Fitting a nanobody to a VapC ribonuclease

How does a protein grip a surface that is oily in one place, charged in the next, and edged with exposed backbone? Hydrophobic side chains favor burial, charges are costly to take out of water, and backbone hydrogen bonds demand close alignment. That was the problem posed by this site on a VapC toxin family PIN domain ribonuclease from Candidatus Gribaldobacteria. Everything said here about binding was estimated from computed structures, and none of it has been tested by experiment.

The target sequence was: MEKIEKFLVDSDIIIDFLRGFQNSRDFLLGLKNKGTFFISVVSIVEIYSVKDIANSTKKQAVEDFFVAFETIVLDRELAKQAGAMRLKYQIPFADAIIAATAVSFGLTLITRNKKHFTGIDGLLIQSP

The starting binder, a 125-residue nanobody, was: QVQLVETGGGLVQAGGSLRLSCAASGRTSSIRIMAWFRQAPGTEREFVALILKDGTTYYADSVKGRFVISRDNDKNMAYLQMNSLKSEDTAIYYCGAQLYLLENYARIARLIDYWGQGTQVTVSS

Structure prediction before any mutation:
Amino acid sequence: MEKIEKFLVDSDIIIDFLRGFQNSRDFLLGLKNKGTFFISVVSIVEIYSVKDIANSTKKQAVEDFFVAFETIVLDRELAKQAGAMRLKYQIPFADAIIAATAVSFGLTLITRNKKHFTGIDGLLIQSP
Amino acid sequence: QVQLVETGGGLVQAGGSLRLSCAASGRTSSIRIMAWFRQAPGTEREFVALILKDGTTYYADSVKGRFVISRDNDKNMAYLQMNSLKSEDTAIYYCGAQLYLLENYARIARLIDYWGQGTQVTVSS
Repeated sequence: MEKIEKFLVDSDIIIDFLRGFQNSRDFLLGLKNKGTFFISVVSIVEIYSVKDIANSTKKQAVEDFFVAFETIVLDRELAKQAGAMRLKYQIPFADAIIAATAVSFGLTLITRNKKHFTGIDGLLIQSP
Repeated sequence: QVQLVETGGGLVQAGGSLRLSCAASGRTSSIRIMAWFRQAPGTEREFVALILKDGTTYYADSVKGRFVISRDNDKNMAYLQMNSLKSEDTAIYYCGAQLYLLENYARIARLIDYWGQGTQVTVSS
């Protein structure tokens, strides 16, 4: 069996989906058969923090979309790796967790916020 | 990367016991999940047990109370103690490993990135 790609989807992409932005939806649908979608628990915090989630139809659409995702939890070892990323690259807390997750586990980061991750060694990014 | 080698398989009479070992090498400090699966001829690979780095364990219903999974993080070893063996336990047993923790394990068989070569367990009547 050929190696299946692994994608770590950042919260901004999911929020775009929730808000109906077709470019993000089409981009993710184009990747769906190429690999497995992952999401970090830190991104889930951000997604459920937007006011759109109060709308039950939008909330259900997000929940249905997540059925296909594998959720990566933040343990102490990953948190230490994120701390090292934050220290080395001077990036925000959540971005450090995302970068550490992607680099440590060989996941390609899917995000629109490339500037947040500029210059991070070993980080692969794809954007819509 | 991670390499896994299983040992301890063999022929055993029904009702007997057997202990399987899995030795990990390579990027072993990053291993968060070690697991055992098994496959009988003509079937799909079936989940048996997994153990997390903190010692938390999960078992398939078919082996609960008979099998015990353990690990030694310092030696990078996982073990499967199989007691009260039945003929239906006959299979090739595979060790698997994964570097990340997941919220749930429903799809764990598709998510194991590292597999050993397998060791045959045969339970005779």

Residues are numbered sequentially along each chain, without an antibody numbering scheme. In the starting model, the binder's CDR3 loop ran along a target strand, with L101 and E103 making backbone hydrogen bonds to target V73 and T71. Binder Y100 lay against a hydrophobic patch formed by target F38, I72 and F105. Around these, binder R32 paired with target D75 and E77, binder K53 with E77, binder R107 with E70, and binder D113 with K6. Each mutant was compared with the parent, meaning the best design up to that point.

We begin with Q98L and D113E in CDR3, with which the binder ended up binding better in the prediction. Position 98 had no steady target contact as either glutamine or leucine. Glutamate at 113 kept the salt bridge to target K6, while binder L99 eased away from target F105. The longer acid may have reached the lysine more comfortably, or the leucine may have supported the loop, but the contacts did not settle it. Both substitutions were carried forward.

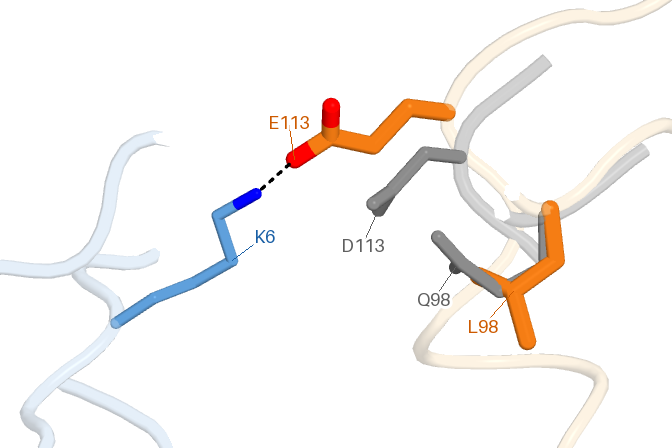
D113E and Q98L are shown with target K6, with old side chains in gray, new ones in orange and target residues in blue. Dashes in these pictures mark polar contacts in a single prediction; the discussion ignores those that don't recur across predictions.

In silico, L99I with L102F lowered affinity sharply. In the parent, these CDR3 leucines made only glancing contacts, L99 with target F105 and L102 with target F38 and the stretch from E70 to V73. The mutant could not be placed reliably on the target. A rigid ring at 102 or a branch near the backbone at 99 may have disturbed the loop.

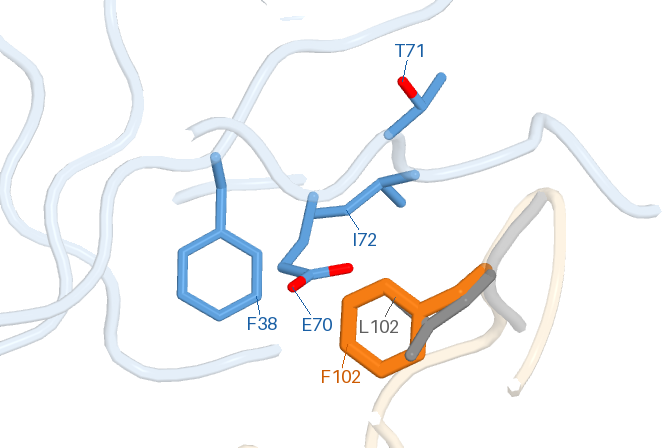
L102F is shown with target F38, E70, T71 and I72.

For K53W with R110N, predicted binding was lower. K53 in CDR2 had formed a salt bridge with target E77, and R110 in CDR3 another with target E70. No dependable pose emerged for the mutant. Neither replacement carried a positive charge, which plausibly made it a poorer match for this acidic surface.

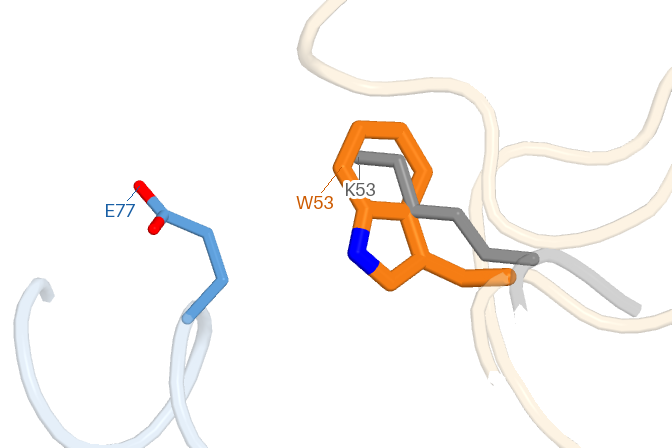
K53W is shown with target E77.

The pair L99Y and E103Q seemed to hurt modeled binding. Tyrosine at 99 only brushed target F105, as leucine had. Glutamine at 103 kept the backbone pairing and packing with target T71 but lost glutamate's additional hydrogen bond to it, and binder L101 stopped packing on target V73. The fit along the strand may have loosened, though either substitution could have been responsible.

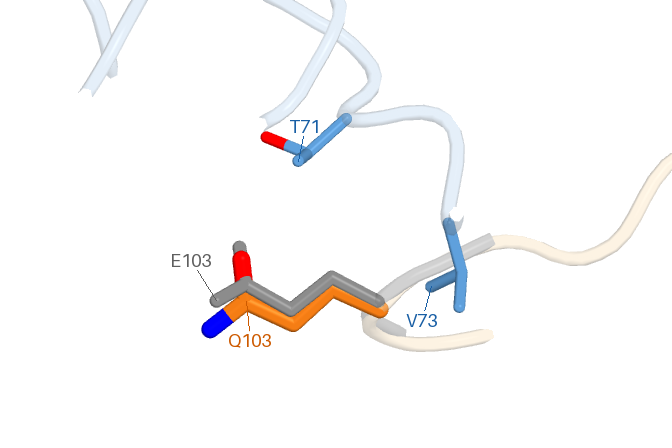
E103Q is shown with target T71 and V73.

The mutant combining R32K, L99Y and E113D had lower predicted affinity than the parent. Lysine at 32 in CDR1 still paired with target D75 and E77, but it lacked arginine's packing on target F105, and binder K53 lost its bridge to E77. Y99 again grazed F105, D113 kept the bridge to target K6, and binder Y100 gained a hydrogen bond to K6. Arginine's flat guanidinium group can lie against a ring while pairing with acids, so charge alone may not have been enough at 32.

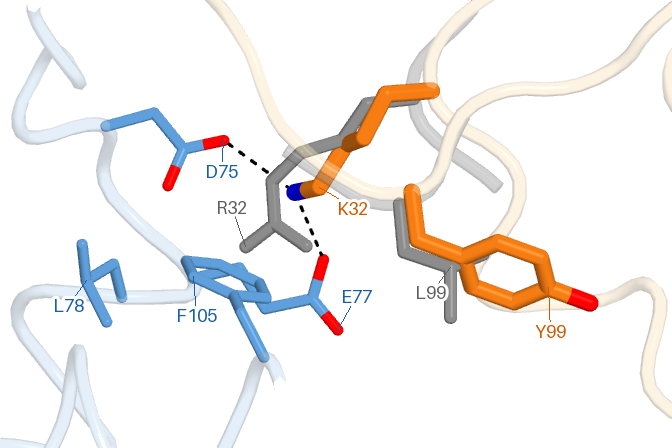
R32K and L99Y are shown with target D75, E77, L78 and F105.

With L101Y and E103T in CDR3, the binder came out better in the modeling. Tyrosine kept leucine's backbone hydrogen bond to target V73 and its packing on V73 and D75, perhaps covering them more fully. Threonine, which is well suited to strands, kept the backbone pairing and packing with target T71. Glutamate's extra hydrogen bond was lost here too, so it appeared dispensable. Both substitutions entered the parent.

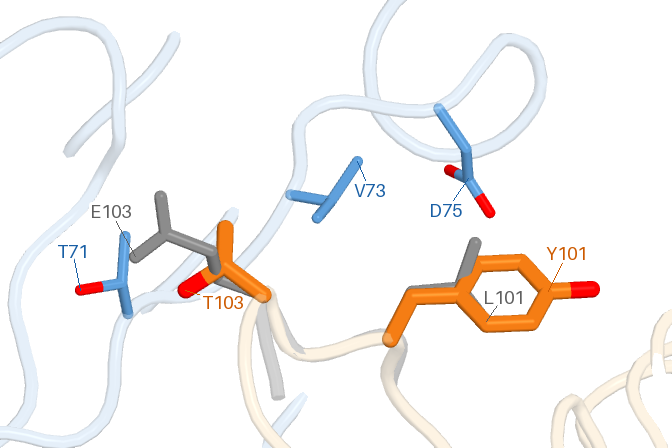
L101Y and E103T are shown with target T71, V73 and D75.

Y100Q with L102I was predicted to reduce affinity greatly. Binder Y100 had covered target F38, I72 and F105, and binder L102 by now packed on I72. The mutant had no convincing pose. Glutamine would be a poor substitute for a broad ring on that oily patch, although the altered branching at 102 could also have contributed.

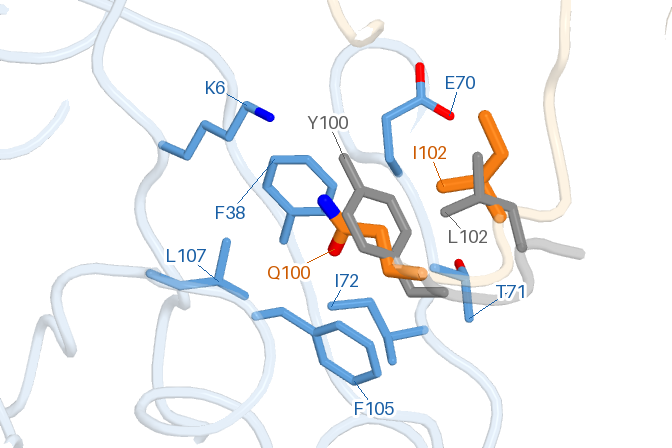
Y100Q and L102I are shown with target residues including F38, I72 and F105.

For S29Y with R107Y, computed binding was far lower. S29 in CDR1 had only skimmed target E77. R107 in CDR3 had made a salt bridge with target E70 and hydrogen bonds to the backbone of target V67 and F69. The model could not position the mutant with confidence. Tyrosine has neither arginine's charge nor its fan of hydrogen bond donors, making 107 the likelier source of the loss.

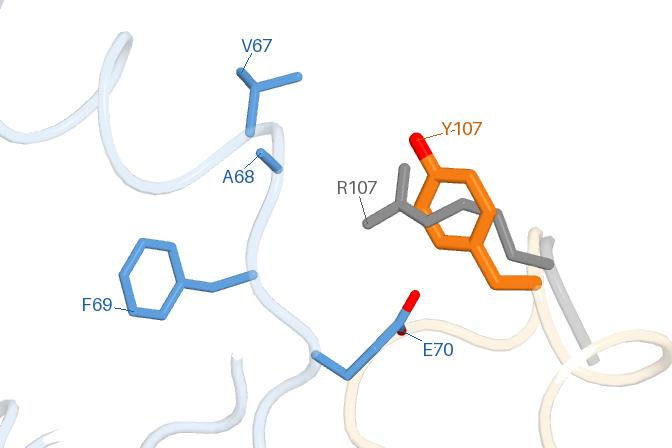
R107Y, laid onto the parent's pose, is shown with target V67, A68, F69 and E70.

Together, S29H, R32N and L102H appeared very damaging to predicted binding. S29 had little contact to lose, but R32 had linked target D75, E77 and F105, and L102 had rested on target I72. No reliable complex was found. Removing a charge beside the acids and putting a polar ring against isoleucine were both plausible causes.

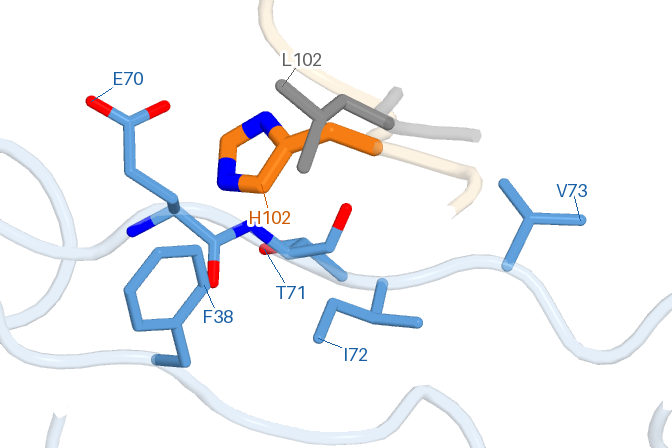
L102H, laid onto the parent's pose, is shown with target F38 and E70 through V73.

The mutant with R27K, S29P and L99P had higher predicted affinity than the parent. Neither K27 nor P29 in CDR1 made steady target contact, and proline at 99 touched target F105 as lightly as leucine had. Nearby, binder S30 gained a hydrogen bond to target E77. Proline restricts the backbone, so the loops may have been held in a more suitable shape. All three substitutions were kept.

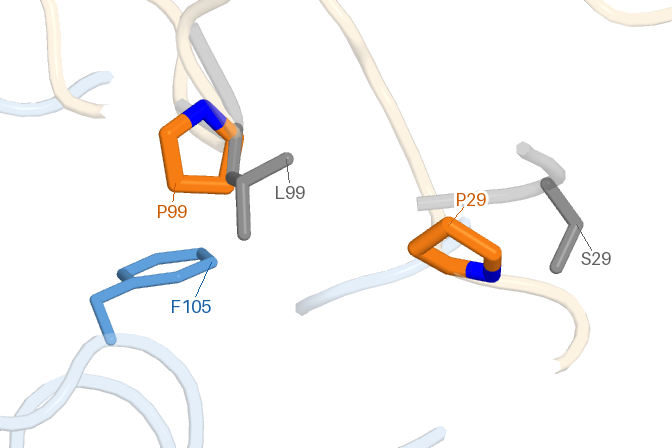
L99P and S29P are shown with target F105.

As for R32Y with K53N, the binder ended up binding far worse in the prediction. In the parent, R32 had paired with target D75 and E77 and packed on F105, while K53 had also paired with E77. The mutant's placement was unresolved. Losing both positive charges probably left this acidic corner without suitable partners.

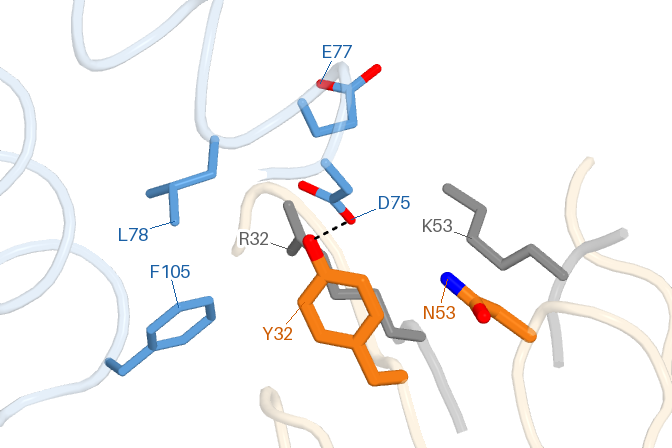
R32Y and K53N are shown with target D75, E77, L78 and F105.

In silico, K53Q, P99E and L102W together caused a steep fall in affinity. The original residues had paired with target E77, brushed F105 and packed on I72, respectively, and the mutant gave no trustworthy pose. It had lost a positive charge, gained a negative one near a hydrophobic ring, and put great bulk at 102. Any of these could have mattered.

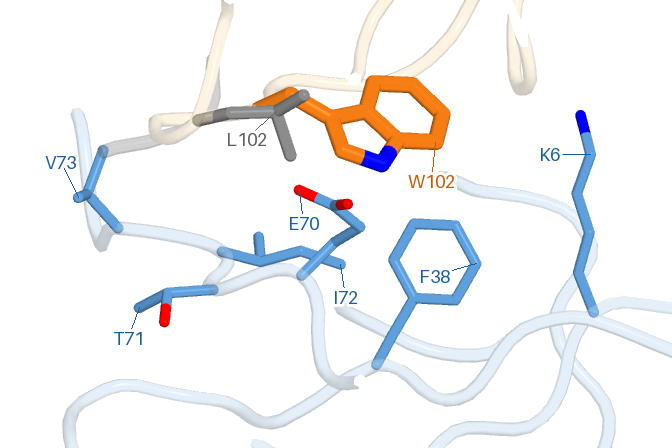
L102W is shown with target K6, F38 and E70 through V73.

For I33V with T103D, predicted binding was higher. Position 33 in CDR1 had no steady target contact before or after. Aspartate at 103 kept threonine's backbone pairing and packing with target T71, while binder L102 stopped packing on target I72. These contacts did not explain the gain. Both substitutions were carried forward.

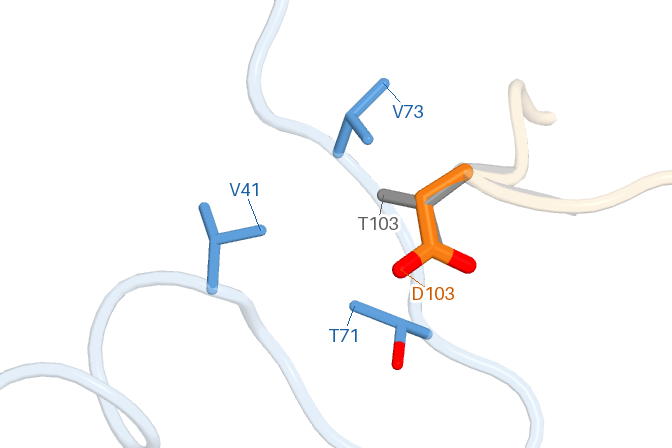
T103D is shown with target V41, T71 and V73.

The conservative pair Y100F and R107K seemed to weaken modeled binding. Phenylalanine still covered target F38, I72 and F105, and binder L111 picked up packing on F38. Lysine kept the salt bridge to target E70 but lost arginine's hydrogen bonds to the backbone of target V67 and F69. That suggested a role for arginine beyond its charge, although the missing tyrosine hydroxyl could not be excluded.

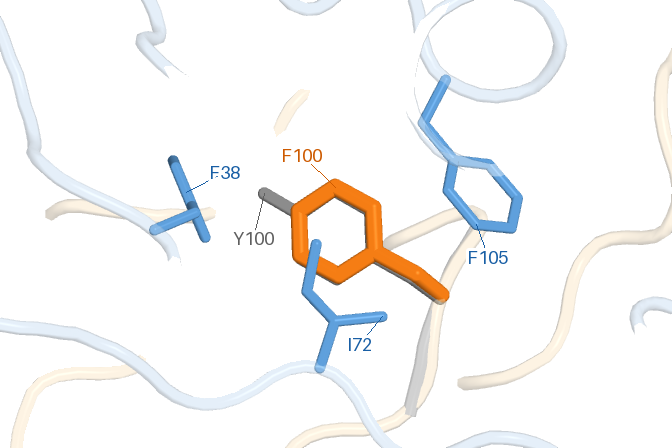
Y100F is shown with target F38, I72 and F105.

The mutant carrying S30R, R32N and R110N had much lower predicted affinity than the parent. Arginine at 30 exchanged serine's hydrogen bond to target E77 for one to Q81, and it packed on target F105. Asparagine at 32 left F105 and made only a hydrogen bond to target D75, in place of a salt bridge. Binder K53 lost E77 and binder P99 lost its contact with F105, while position 110 had no steady contact in either design. An arginine at 30 apparently could not stand in for one at 32.

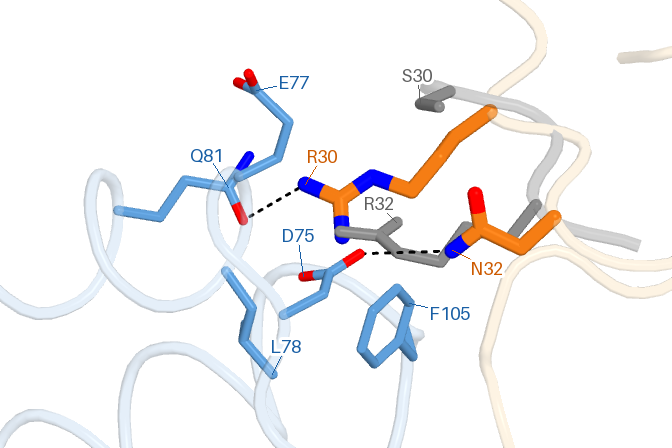
S30R and R32N are shown with target D75, E77, L78, Q81 and F105.

With P29S and R110K, the binder was predicted to bind about as well as before. Neither position held a steady target contact before or after. Binder S30 lost its hydrogen bond to target E77, while binder L102 regained packing on target I72. These shifts may have offset each other or mattered little, and the parent was retained.

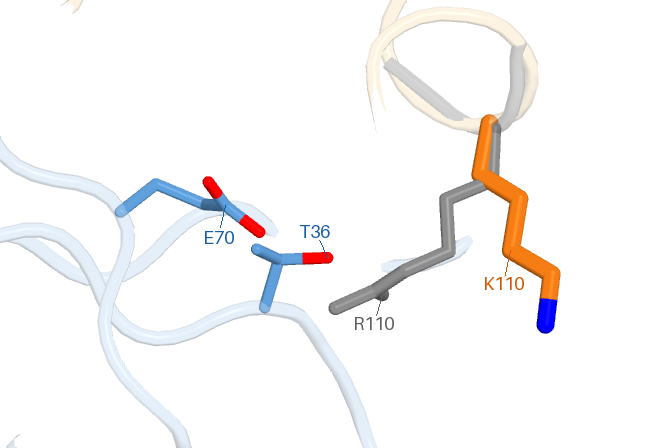
R110K is shown with target T36 and E70.

S30T, Y100L and Y101F together were expected to lower affinity markedly. In the parent, S30 had hydrogen bonded to target E77, Y100 had covered the hydrophobic patch, and Y101 had lain along target V73 and D75. The mutant could not be confidently placed. Leucine may have been too small to span F38, I72 and F105, though its effect was not separated from the others.

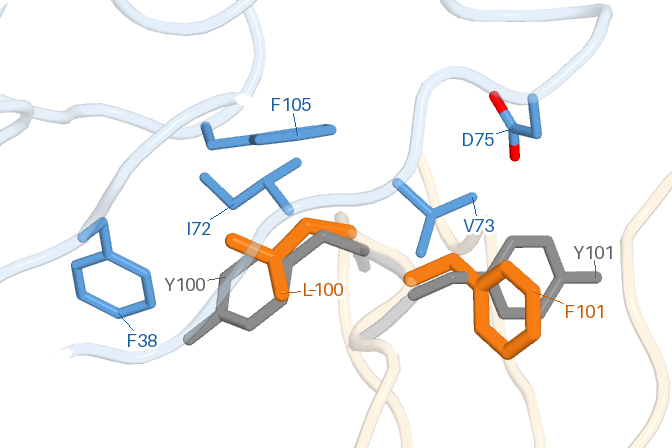
Y101F and Y100L are shown with target F38, I72, V73, D75 and F105.

The best design overall was therefore the one reached with I33V and T103D. Relative to the start, it carried R27K, S29P, I33V, Q98L, L99P, L101Y, E103D and D113E. Its predicted binding was far better, with moderate confidence in the modeled interface.

Its sequence was: QVQLVETGGGLVQAGGSLRLSCAASGKTPSIRVMAWFRQAPGTEREFVALILKDGTTYYADSVKGRFVISRDNDKNMAYLQMNSLKSEDTAIYYCGALPYYLDNYARIARLIEYWGQGTQVTVSS

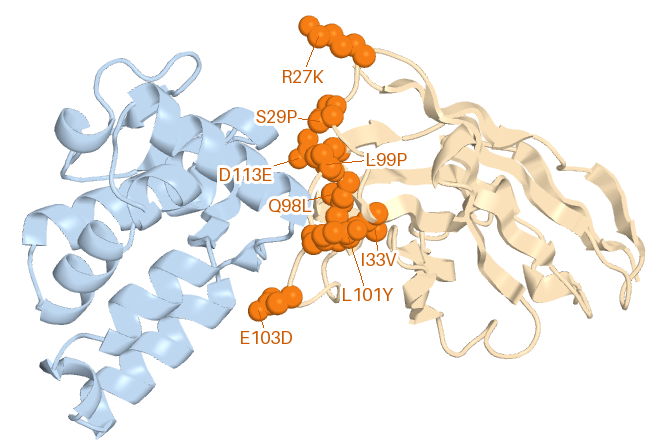
The final complex is shown with the target in pale blue, the binder in pale orange and side chains that differ from the start as orange spheres.

What, then, did this target want? Because substitutions always came in groups, the preferences are inferences. The predictions favored a CDR3 whose backbone paired with target T71 and V73, with tyrosine at binder position 101 and a short polar residue, aspartate or threonine, at 103. They favored tyrosine at 100 over the target's F38, I72 and F105 patch. Positive binder residues suited the target's acids: arginine at 32 for D75 and neighboring F105, lysine at 53 for E77, and arginine at 107 for E70 and the nearby backbone. Glutamate at 113 suited target K6, and proline was accommodated at 99.

The predictions argued against removing those positive charges, trading either of those arginines for lysine, or giving up the aromatic ring at 100. They also favored leaving leucine at 102, since every mutant that replaced it fared far worse, despite its modest contacts.